The target is a retroviral aspartyl protease from Chloroflexota, or possibly one domain of it. The site considered here consisted mostly of strands and loops, with hydrophobic side chains lying beside charged ones.

Target sequence: MGEVVATLGIWAADGSRIENINMRVDTGASFSQLPGKTLRDLGWIPTLPRLRADLVDGTQTTVEVGEVRVRYGEESLTRLFVFGEEDCPKLLGSDTLQGLRLGVDPVNHVLIDIPTHR

The starting binder was a 124-residue nanobody: QVQLQESGGGLVQAGGSLRLSCAASGRISSIGAVGWFRQAPGKEREFVAAIFWNVRISYDADSVKGRFAISRDNAKNTVYLQMNSLKPEDTAVYYCAAMGPGGNMLLEERYDYWGQGTQVTVSS

Backbone model:
């Protein structure tokens, strides 16, 4: 199965610019993830204290989470991001995909717009 | 609209345990996180613990860390607060609350739906 990669715009927290970042689409990940340094360099901070994360296998770890404003095409919105380790994978998760109304095209391995109802 | 119903409160001796339940009904799809707050007589309401609805990420306040554990059973649309090693200072009305997705679950002002509260009294 080929991976799906998408470019997501990450707003600077002060609104001064957008950094376009290539991310791997991971529909199994609830929150999107970027390296914490990348997000902090754009002015975002993990506004929550370190949170407990319980993995499916029962393993327990901690994560930093904060609000990040993103853009895809003409759409911008704020989503929670995990502020990962410096070498973490850059993941575009299901919470962000659903907020942007995006799905995955399994044939062409790209993101597609999910039509709104009228 | 979301409706929340707390249960499991009561009188317990110091060092004892209780499990609070928060059953959610209504528009479950609107829930992003559920939290527990408490208010002791003469004090302001304070955060106790919260958990996101759709991910296994939670936080316990420092005052209860190691003694209280929040969990959820989404098949039953219910969040639990297991309270162990209870102290008289834990005596309070405990409220469960729910908020929509995409926000900081530690901030009381983000919670739009509140239960009526359940009394926990810890005797010495």
């Amino acid at each position: 199965m080929g991976e799906v990669v998408a470019t997501l715009g990450i707003w600077a927290a002060d609104g001064s610019r957008i950094e376009n970042i290539n991310m791997r689409v991971d529909t199994g990940a609830s929150f999107s993830q970027l390296p914490g340094k990348t997000l902090r360099d754009l002015g975002w901070i993990p506004t929550l204290p370190r949170l407990r994360a319980d993995l499916v296998d029962g393993t327990q770890t901690t994560v930093e989470v904060g609000e990040v404003r993103v853009r895809y095409g003409e759409e911008s919105l704020t989503r929670l991001f995990v502020f990962g380790e410096e070498d973490c994978p850059k993941l575009l998760g299901s919470d962000t995909l659903q907020g942007l109304r995006l799905g995955v095209d399994p044939v062409n391995h790209v993101l597609i717009d999910i039509p709104t109802h009228r | 609209q979301v409706q929340l119903q707390e249960s499991g409160g009561g009188l317990v001796q110091a060092g004892g345990s209780l499990r609070l339940s928060c059953a959610a009904s209504g528009r479950i799809s609107s829930i992003g996180a559920v939290g527990w707050f408490r208010q002791a007589p003469g004090k302001e309401r304070e955060f106790v613990a919260a958990i996101f609805w759709n991910v296994r990420i939670s936080y316990d306040a420092d005052s209860v860390k190691g003694r209280f554990a929040i969990s959820r059973d989404n098949a039953k649309n219910t969040v639990y607060l297991q309270m162990n090693s209870l102290k008289p200072e834990d005596t309070a009305v405990y409220y469960c609350a729910a908020m929509g997705p995409g926000g900081n679950m530690l901030l009381e002002e983000r919670y739009d739906y509140w239960g009526q509260g359940t009394q926990v009294t810890v005797s010495s």

Residues are numbered sequentially along each chain, without an antibody numbering scheme. All structures and shifts in binding were computed, not measured.

At the start, the binder's CDR2 ran alongside a target strand, with R56 and S58 making backbone hydrogen bonds to target D54 and R52, respectively. CDR3 reached target L48, P49 and E67. Each trial changed the best binder so far, called the reference, and was compared with it.

## Trial 1: I57V

The CDR2 change I57V reduced predicted binding. Binder I57 had nestled among target F31, L51, A53 and V63, whereas the variant could not be placed confidently on the target. Valine is one carbon smaller and may have underfilled this hydrophobic patch.

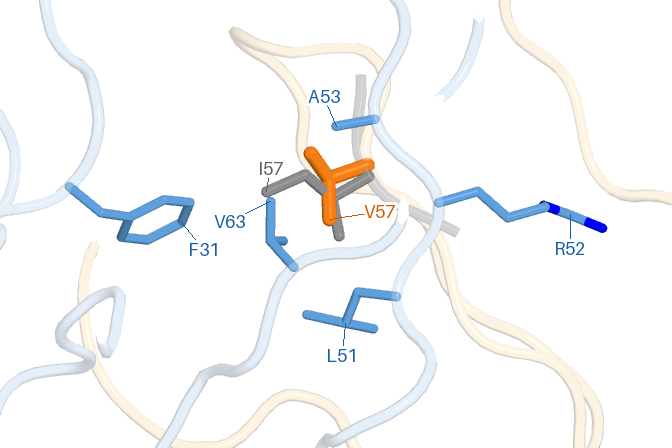
I57V near target F31, L51, R52, A53 and V63, with the old side chain gray, the new one orange and target residues blue. Throughout, dashed lines are the polar contacts of just the one model drawn; the discussion ignores those that don't recur across predictions.

## Trial 2: S58T

S58T, also in CDR2, was disfavored by the calculation. Besides pairing with the backbone of target R52, the serine had made a further hydrogen bond to that residue. Threonine keeps the hydroxyl but gave no reliable pose, perhaps because its extra methyl crowded this arrangement.

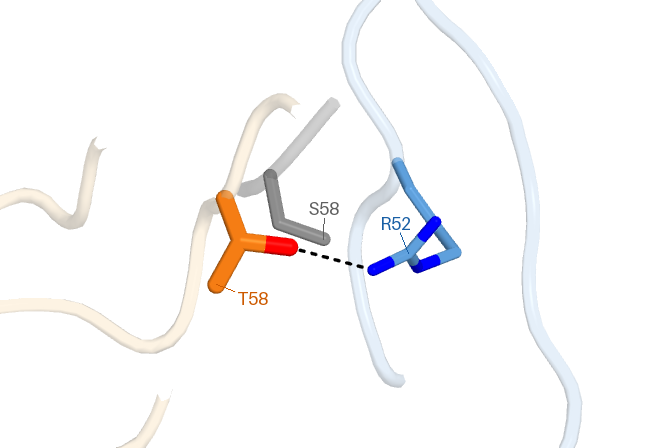
S58T beside target R52.

## Trial 3: G102S

With G102S in CDR3, predicted binding improved, and the variant became the reference. Glycine had only grazed target L80, while serine also came lightly against R79 and D95. A small hydroxyl plausibly suited these charged neighbors. Elsewhere, binder Y59 shifted from target P49 to R50, and binder L106 also left P49.

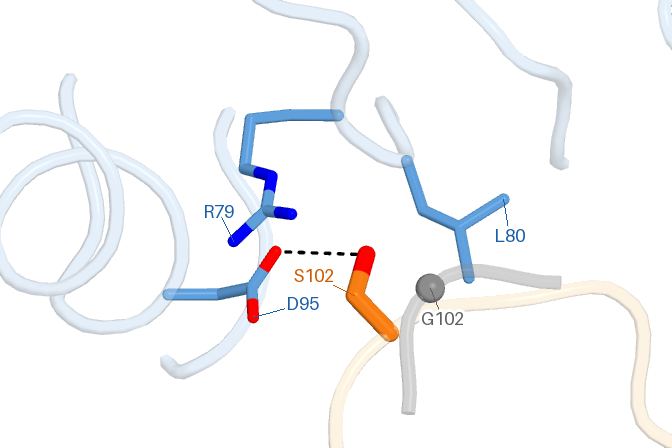
G102S with target R79, L80 and D95.

## Trial 4: N54S/S102G

N54S/S102G was expected to hurt binding, so the G102S design remained the reference. In CDR2, binder N54 had formed a backbone hydrogen bond with target S30, and binder S102 had brushed target R79, L80 and D95. The variant's placement was uncertain. Undoing the previous change could explain the loss, leaving the effect of N54S unknown.

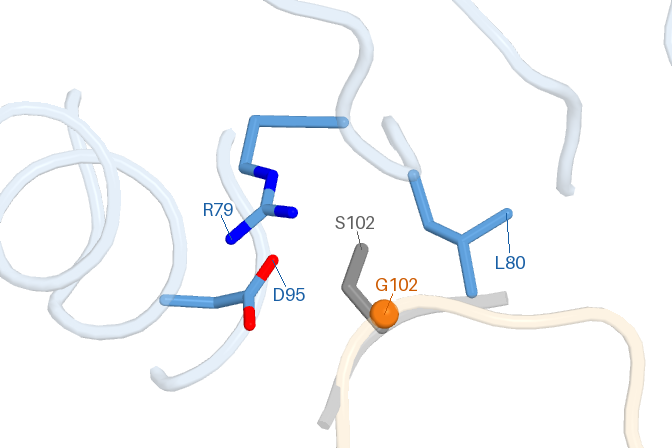
S102G near target R79, L80 and D95.

## Trial 5: S58R/G103N/R110G

Predicted binding was greatly reduced by S58R/G103N/R110G, and no dependable complex emerged. Arginine at 58 may have repelled target R52, the serine's former partner. In CDR3, R110G removed a salt bridge to target E67, and G103N added bulk where glycine had skimmed target L80. These effects could not be separated.

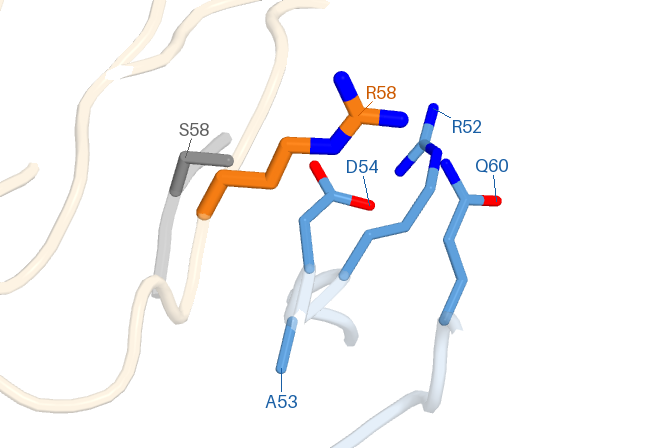
S58R among target R52, A53, D54 and Q60.

## Trial 6: N104S

The calculation strongly disfavored N104S in CDR3. The asparagine had rested against target L48, and with serine the binder found no convincing position. Although both residues are polar, serine may have been too short to keep that packing or support the loop's shape.

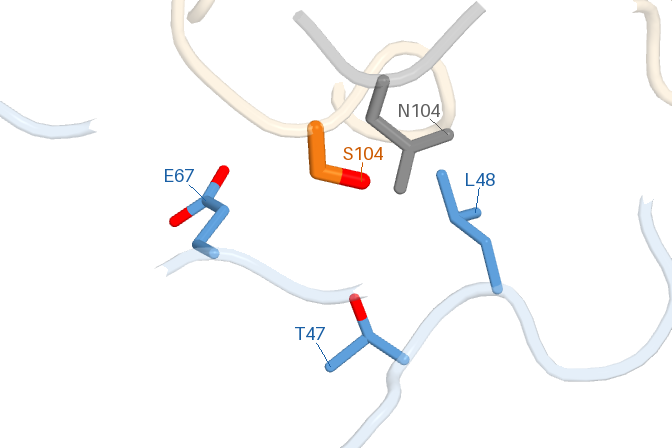
N104S with target T47, L48 and E67.

## Trial 7: S102D/G103Y

The CDR3 pair S102D/G103Y was expected to hurt binding badly. Both original residues had lightly touched target L80, with S102 also near target R79 and D95. The new contacts could not be established, but aspartate might have been repelled by D95, and tyrosine might have been hard to accommodate in the loop.

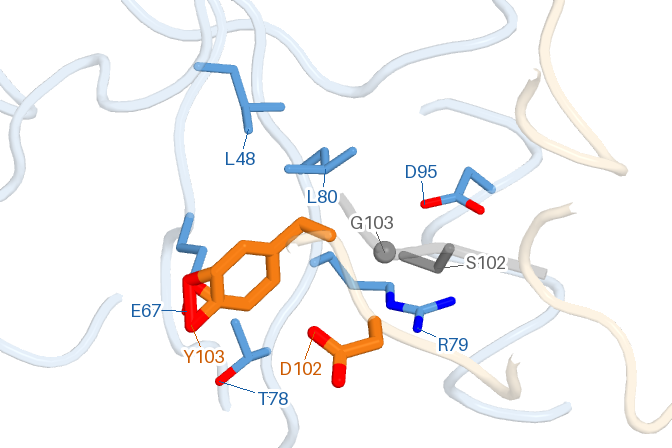
S102D and G103Y near target L48, E67, T78, R79, L80 and D95.

## Trial 8: Y59N/L106F

Y59N/L106F sharply reduced predicted binding and left the pose in doubt. Binder Y59, in CDR2, had lain against target R50 and L51, and binder L106, in CDR3, against target L48. Losing the broad tyrosine ring, fitting a rigid ring in place of leucine, or both could have spoiled the packing.

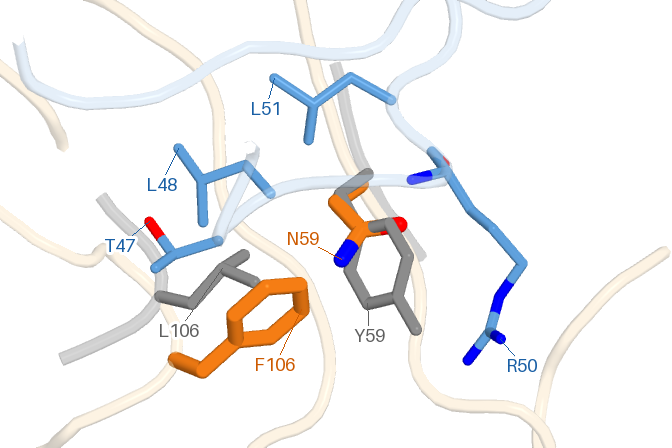
Y59N and L106F with target T47, L48, R50 and L51.

## Trial 9: S58V/Y59E/R110N

S58V/Y59E/R110N was heavily disfavored by the calculation, with no trustworthy pose. The changes removed the hydroxyl beside target R52, the ring against target R50 and L51, and the positive charge paired with target E67. This trial alone could not show which loss mattered.

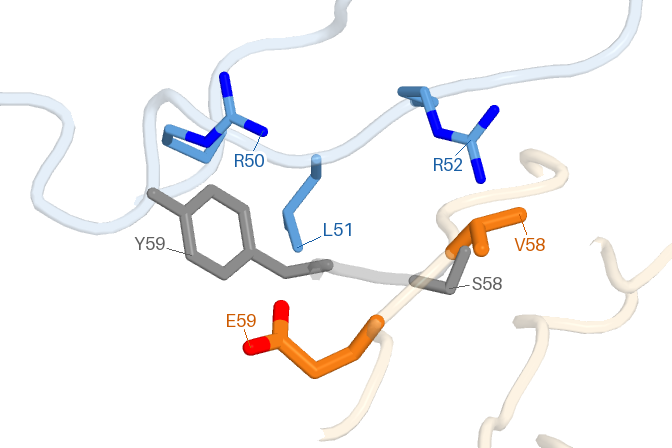
S58V and Y59E beside target R50, L51 and R52.

## Trial 10: Y59E/S102Y

For Y59E/S102Y, predicted binding was much reduced. Glutamate put a charge where tyrosine had covered target R50 and L51, while a large ring replaced the small serine near target R79, L80 and D95. Lost packing and crowding were both plausible, though the modelled complex was too uncertain to confirm either.

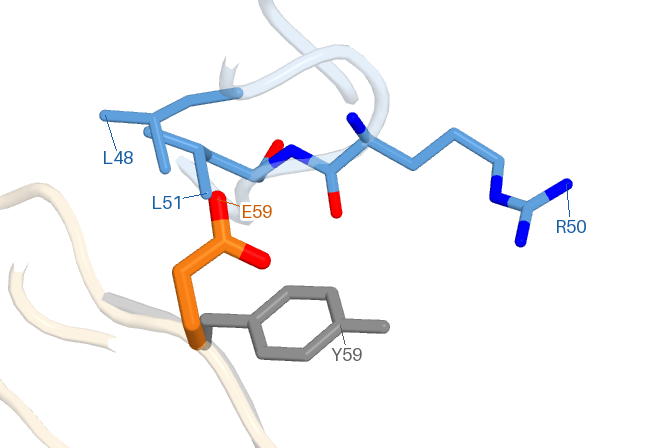
Y59E near target L48, R50 and L51, with the variant laid onto the earlier design's pose.

## Trial 11: R56L/R110G

R56L/R110G was expected to hurt binding severely, and the G102S design stayed the reference. Binder R56 had packed and paired backbones with target D54, and binder R110 had bridged to target E67. No clear pose survived. Removing positive charge near these acids was one possible cause, as were leucine's branched shape and glycine's flexibility.

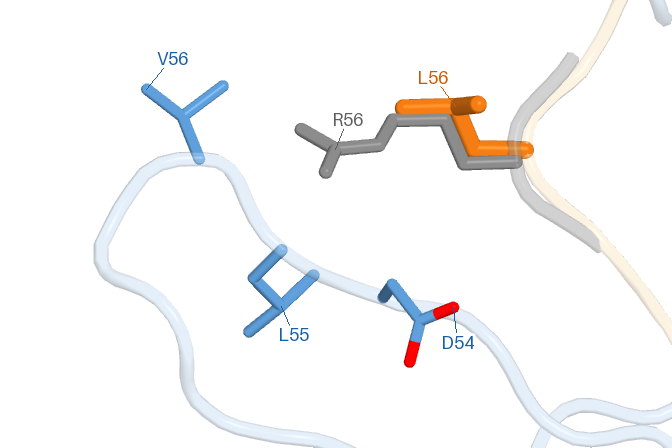
R56L near target D54, L55 and V56, with the variant superimposed on the earlier design's pose.

## Trial 12: F52Y/R110N

F52Y/R110N improved predicted binding and was carried forward. In CDR2, Y52 kept the phenylalanine's contact with target F31 but not with L80, while binder N110 had no lasting target partner. The salt bridge to target E67 was thus dispensable in this setting.

Binder Y59 moved from target R50 back to P49, which binder L106 also regained. Binder N54 lost its hydrogen bond to target S30, and binder V55 left target F31. These contacts did not readily explain the gain.

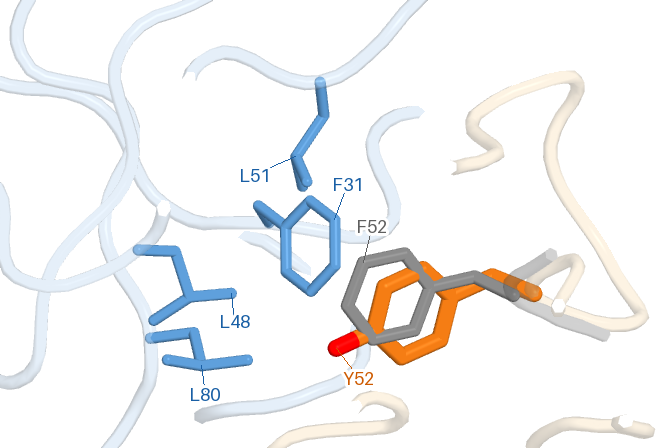
F52Y among target F31, L48, L51 and L80.

## Trial 13: R56M/G103K/M105L

The calculation strongly favored R56M/G103K/M105L, which became the reference. M56 preserved the backbone pairing and packing with target D54, suggesting that a long, flexible side chain could serve there without a charge. In CDR3, K103 only grazed target L80, as glycine had, and L105 made a faint new contact with target L48.

Binder Y52 and V55 recovered their packing against target L80 and F31, respectively, while binder Y59 and L106 left target P49. Binder S102 now pressed against target R79 and hydrogen-bonded to R79, D95 and the L80 backbone. Better seating of both loops may have produced the gain, but no single change could be credited.

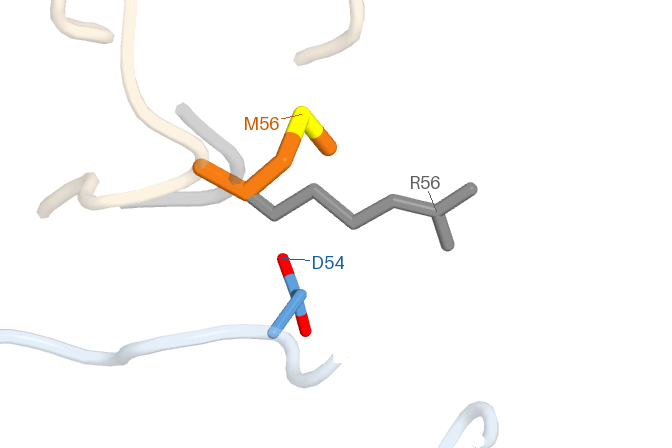
R56M beside target D54.

## Trial 14: S102G/L105F/L106I

Predicted binding was greatly reduced with S102G/L105F/L106I, all in CDR3. Glycine gave up the serine's hydrogen bonds, retaining only slight contact with target L80 and D95. F105 packed against target L48 and L51, and I106 met target P49 instead of L48, joined there by binder Y59. The added hydrophobic contact apparently did not make up for the lost polar network, or was itself disruptive.

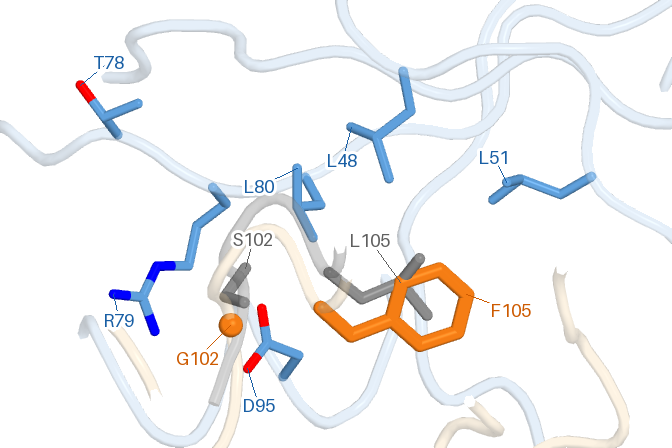
S102G and L105F with target L48, L51, T78, R79, L80 and D95.

## Trial 15: I57V/S102N

I57V/S102N was expected to hurt binding substantially. V57 still met target L51, A53 and V63 but no longer reached F31, consistent with the underfilling proposed in trial 1. N102 kept the packing on target R79 and the bond to the L80 backbone, yet lost the hydrogen bonds to R79 and D95. Its longer amide probably matched that spacing less well than a hydroxyl.

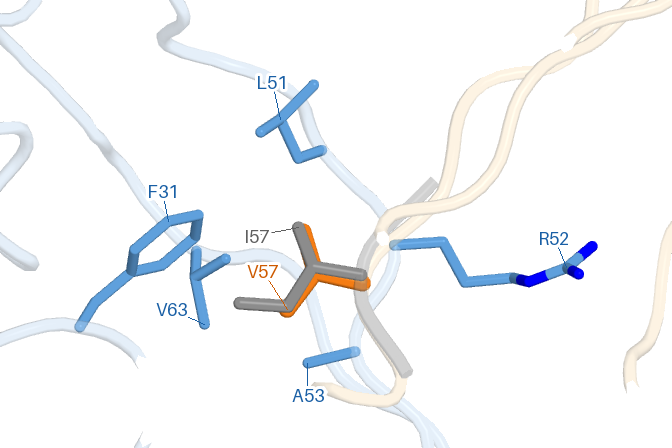
I57V among target F31, L51, R52, A53 and V63.

## Trial 16: V55I/S58F/P101A

V55I/S58F/P101A was strongly disfavored by the calculation. I55 touched target S30 and F31, as valine had. F58 kept the backbone pairing with target R52 but traded the serine's additional hydrogen bond for packing along R52, A53 and D54.

In CDR3, A101 lost the proline's light contact with target R79 and D95, and neighboring S102 lost its hold on target R79 and the L80 backbone. The rigid proline may have helped position that serine, although P101A was never tested alone.

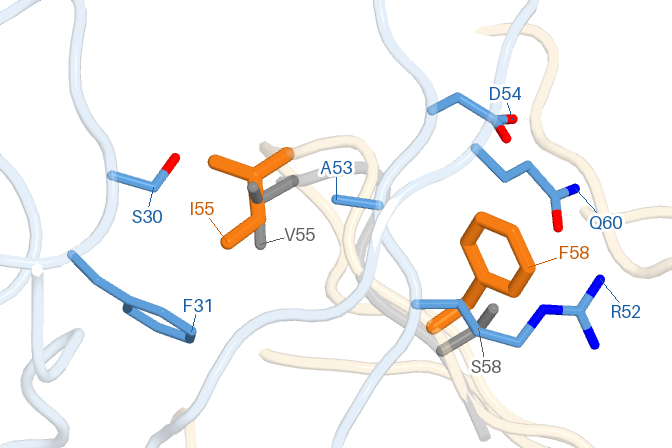
V55I and S58F near target S30, F31, R52, A53, D54 and Q60.

## The final design and its lessons

The best design came from trial 13 and carried F52Y/R56M/G102S/G103K/M105L/R110N. Its predicted binding was greatly improved over the start, and its interface was modelled with confidence.

Final sequence: QVQLQESGGGLVQAGGSLRLSCAASGRISSIGAVGWFRQAPGKEREFVAAIYWNVMISYDADSVKGRFAISRDNAKNTVYLQMNSLKPEDTAVYYCAAMGPSKNLLLEENYDYWGQGTQVTVSS

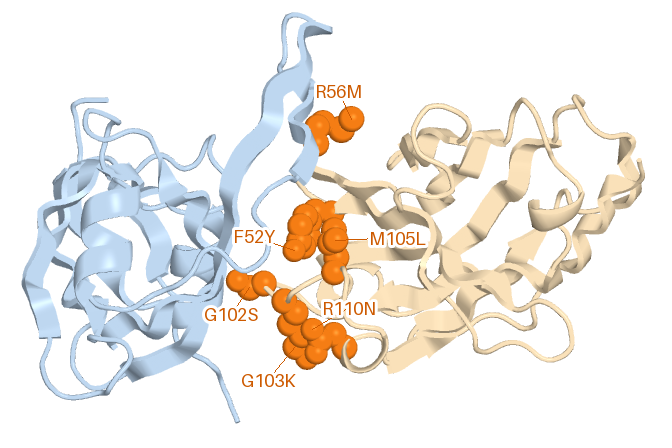
The whole final complex, with the target pale blue, the binder pale orange and side chains that differ from the start as orange spheres.

The predictions favored a CDR2 that paired its backbone with target R52 and D54 through binder positions 58 and 56. Serine was preferred at 58, and uncharged methionine served at 56, while framework D60 formed a salt bridge with target R52. Around this pairing, the favored binder placed isoleucine at 57 in the target's F31, L51, A53 and V63 patch, and valine at 55 against target S30 and F31. Aromatic rings completed the surface, with binder 52 on target F31 and L80, and binder 59 on target R50 and L51.

In CDR3, the predictions favored a small hydroxyl at 102 to engage target R79, D95 and the L80 backbone, with asparagine at 104 and leucine at 106 against target L48. A salt bridge from binder 110 was not required.

The clearest changes to avoid were I57V, S58T and especially N104S, each of which reduced predicted binding alone. With less certainty, because the changes came in combinations, the calculation also disfavored larger side chains at binder 58 or 102, loss of the ring at 59, and removal of the proline at 101.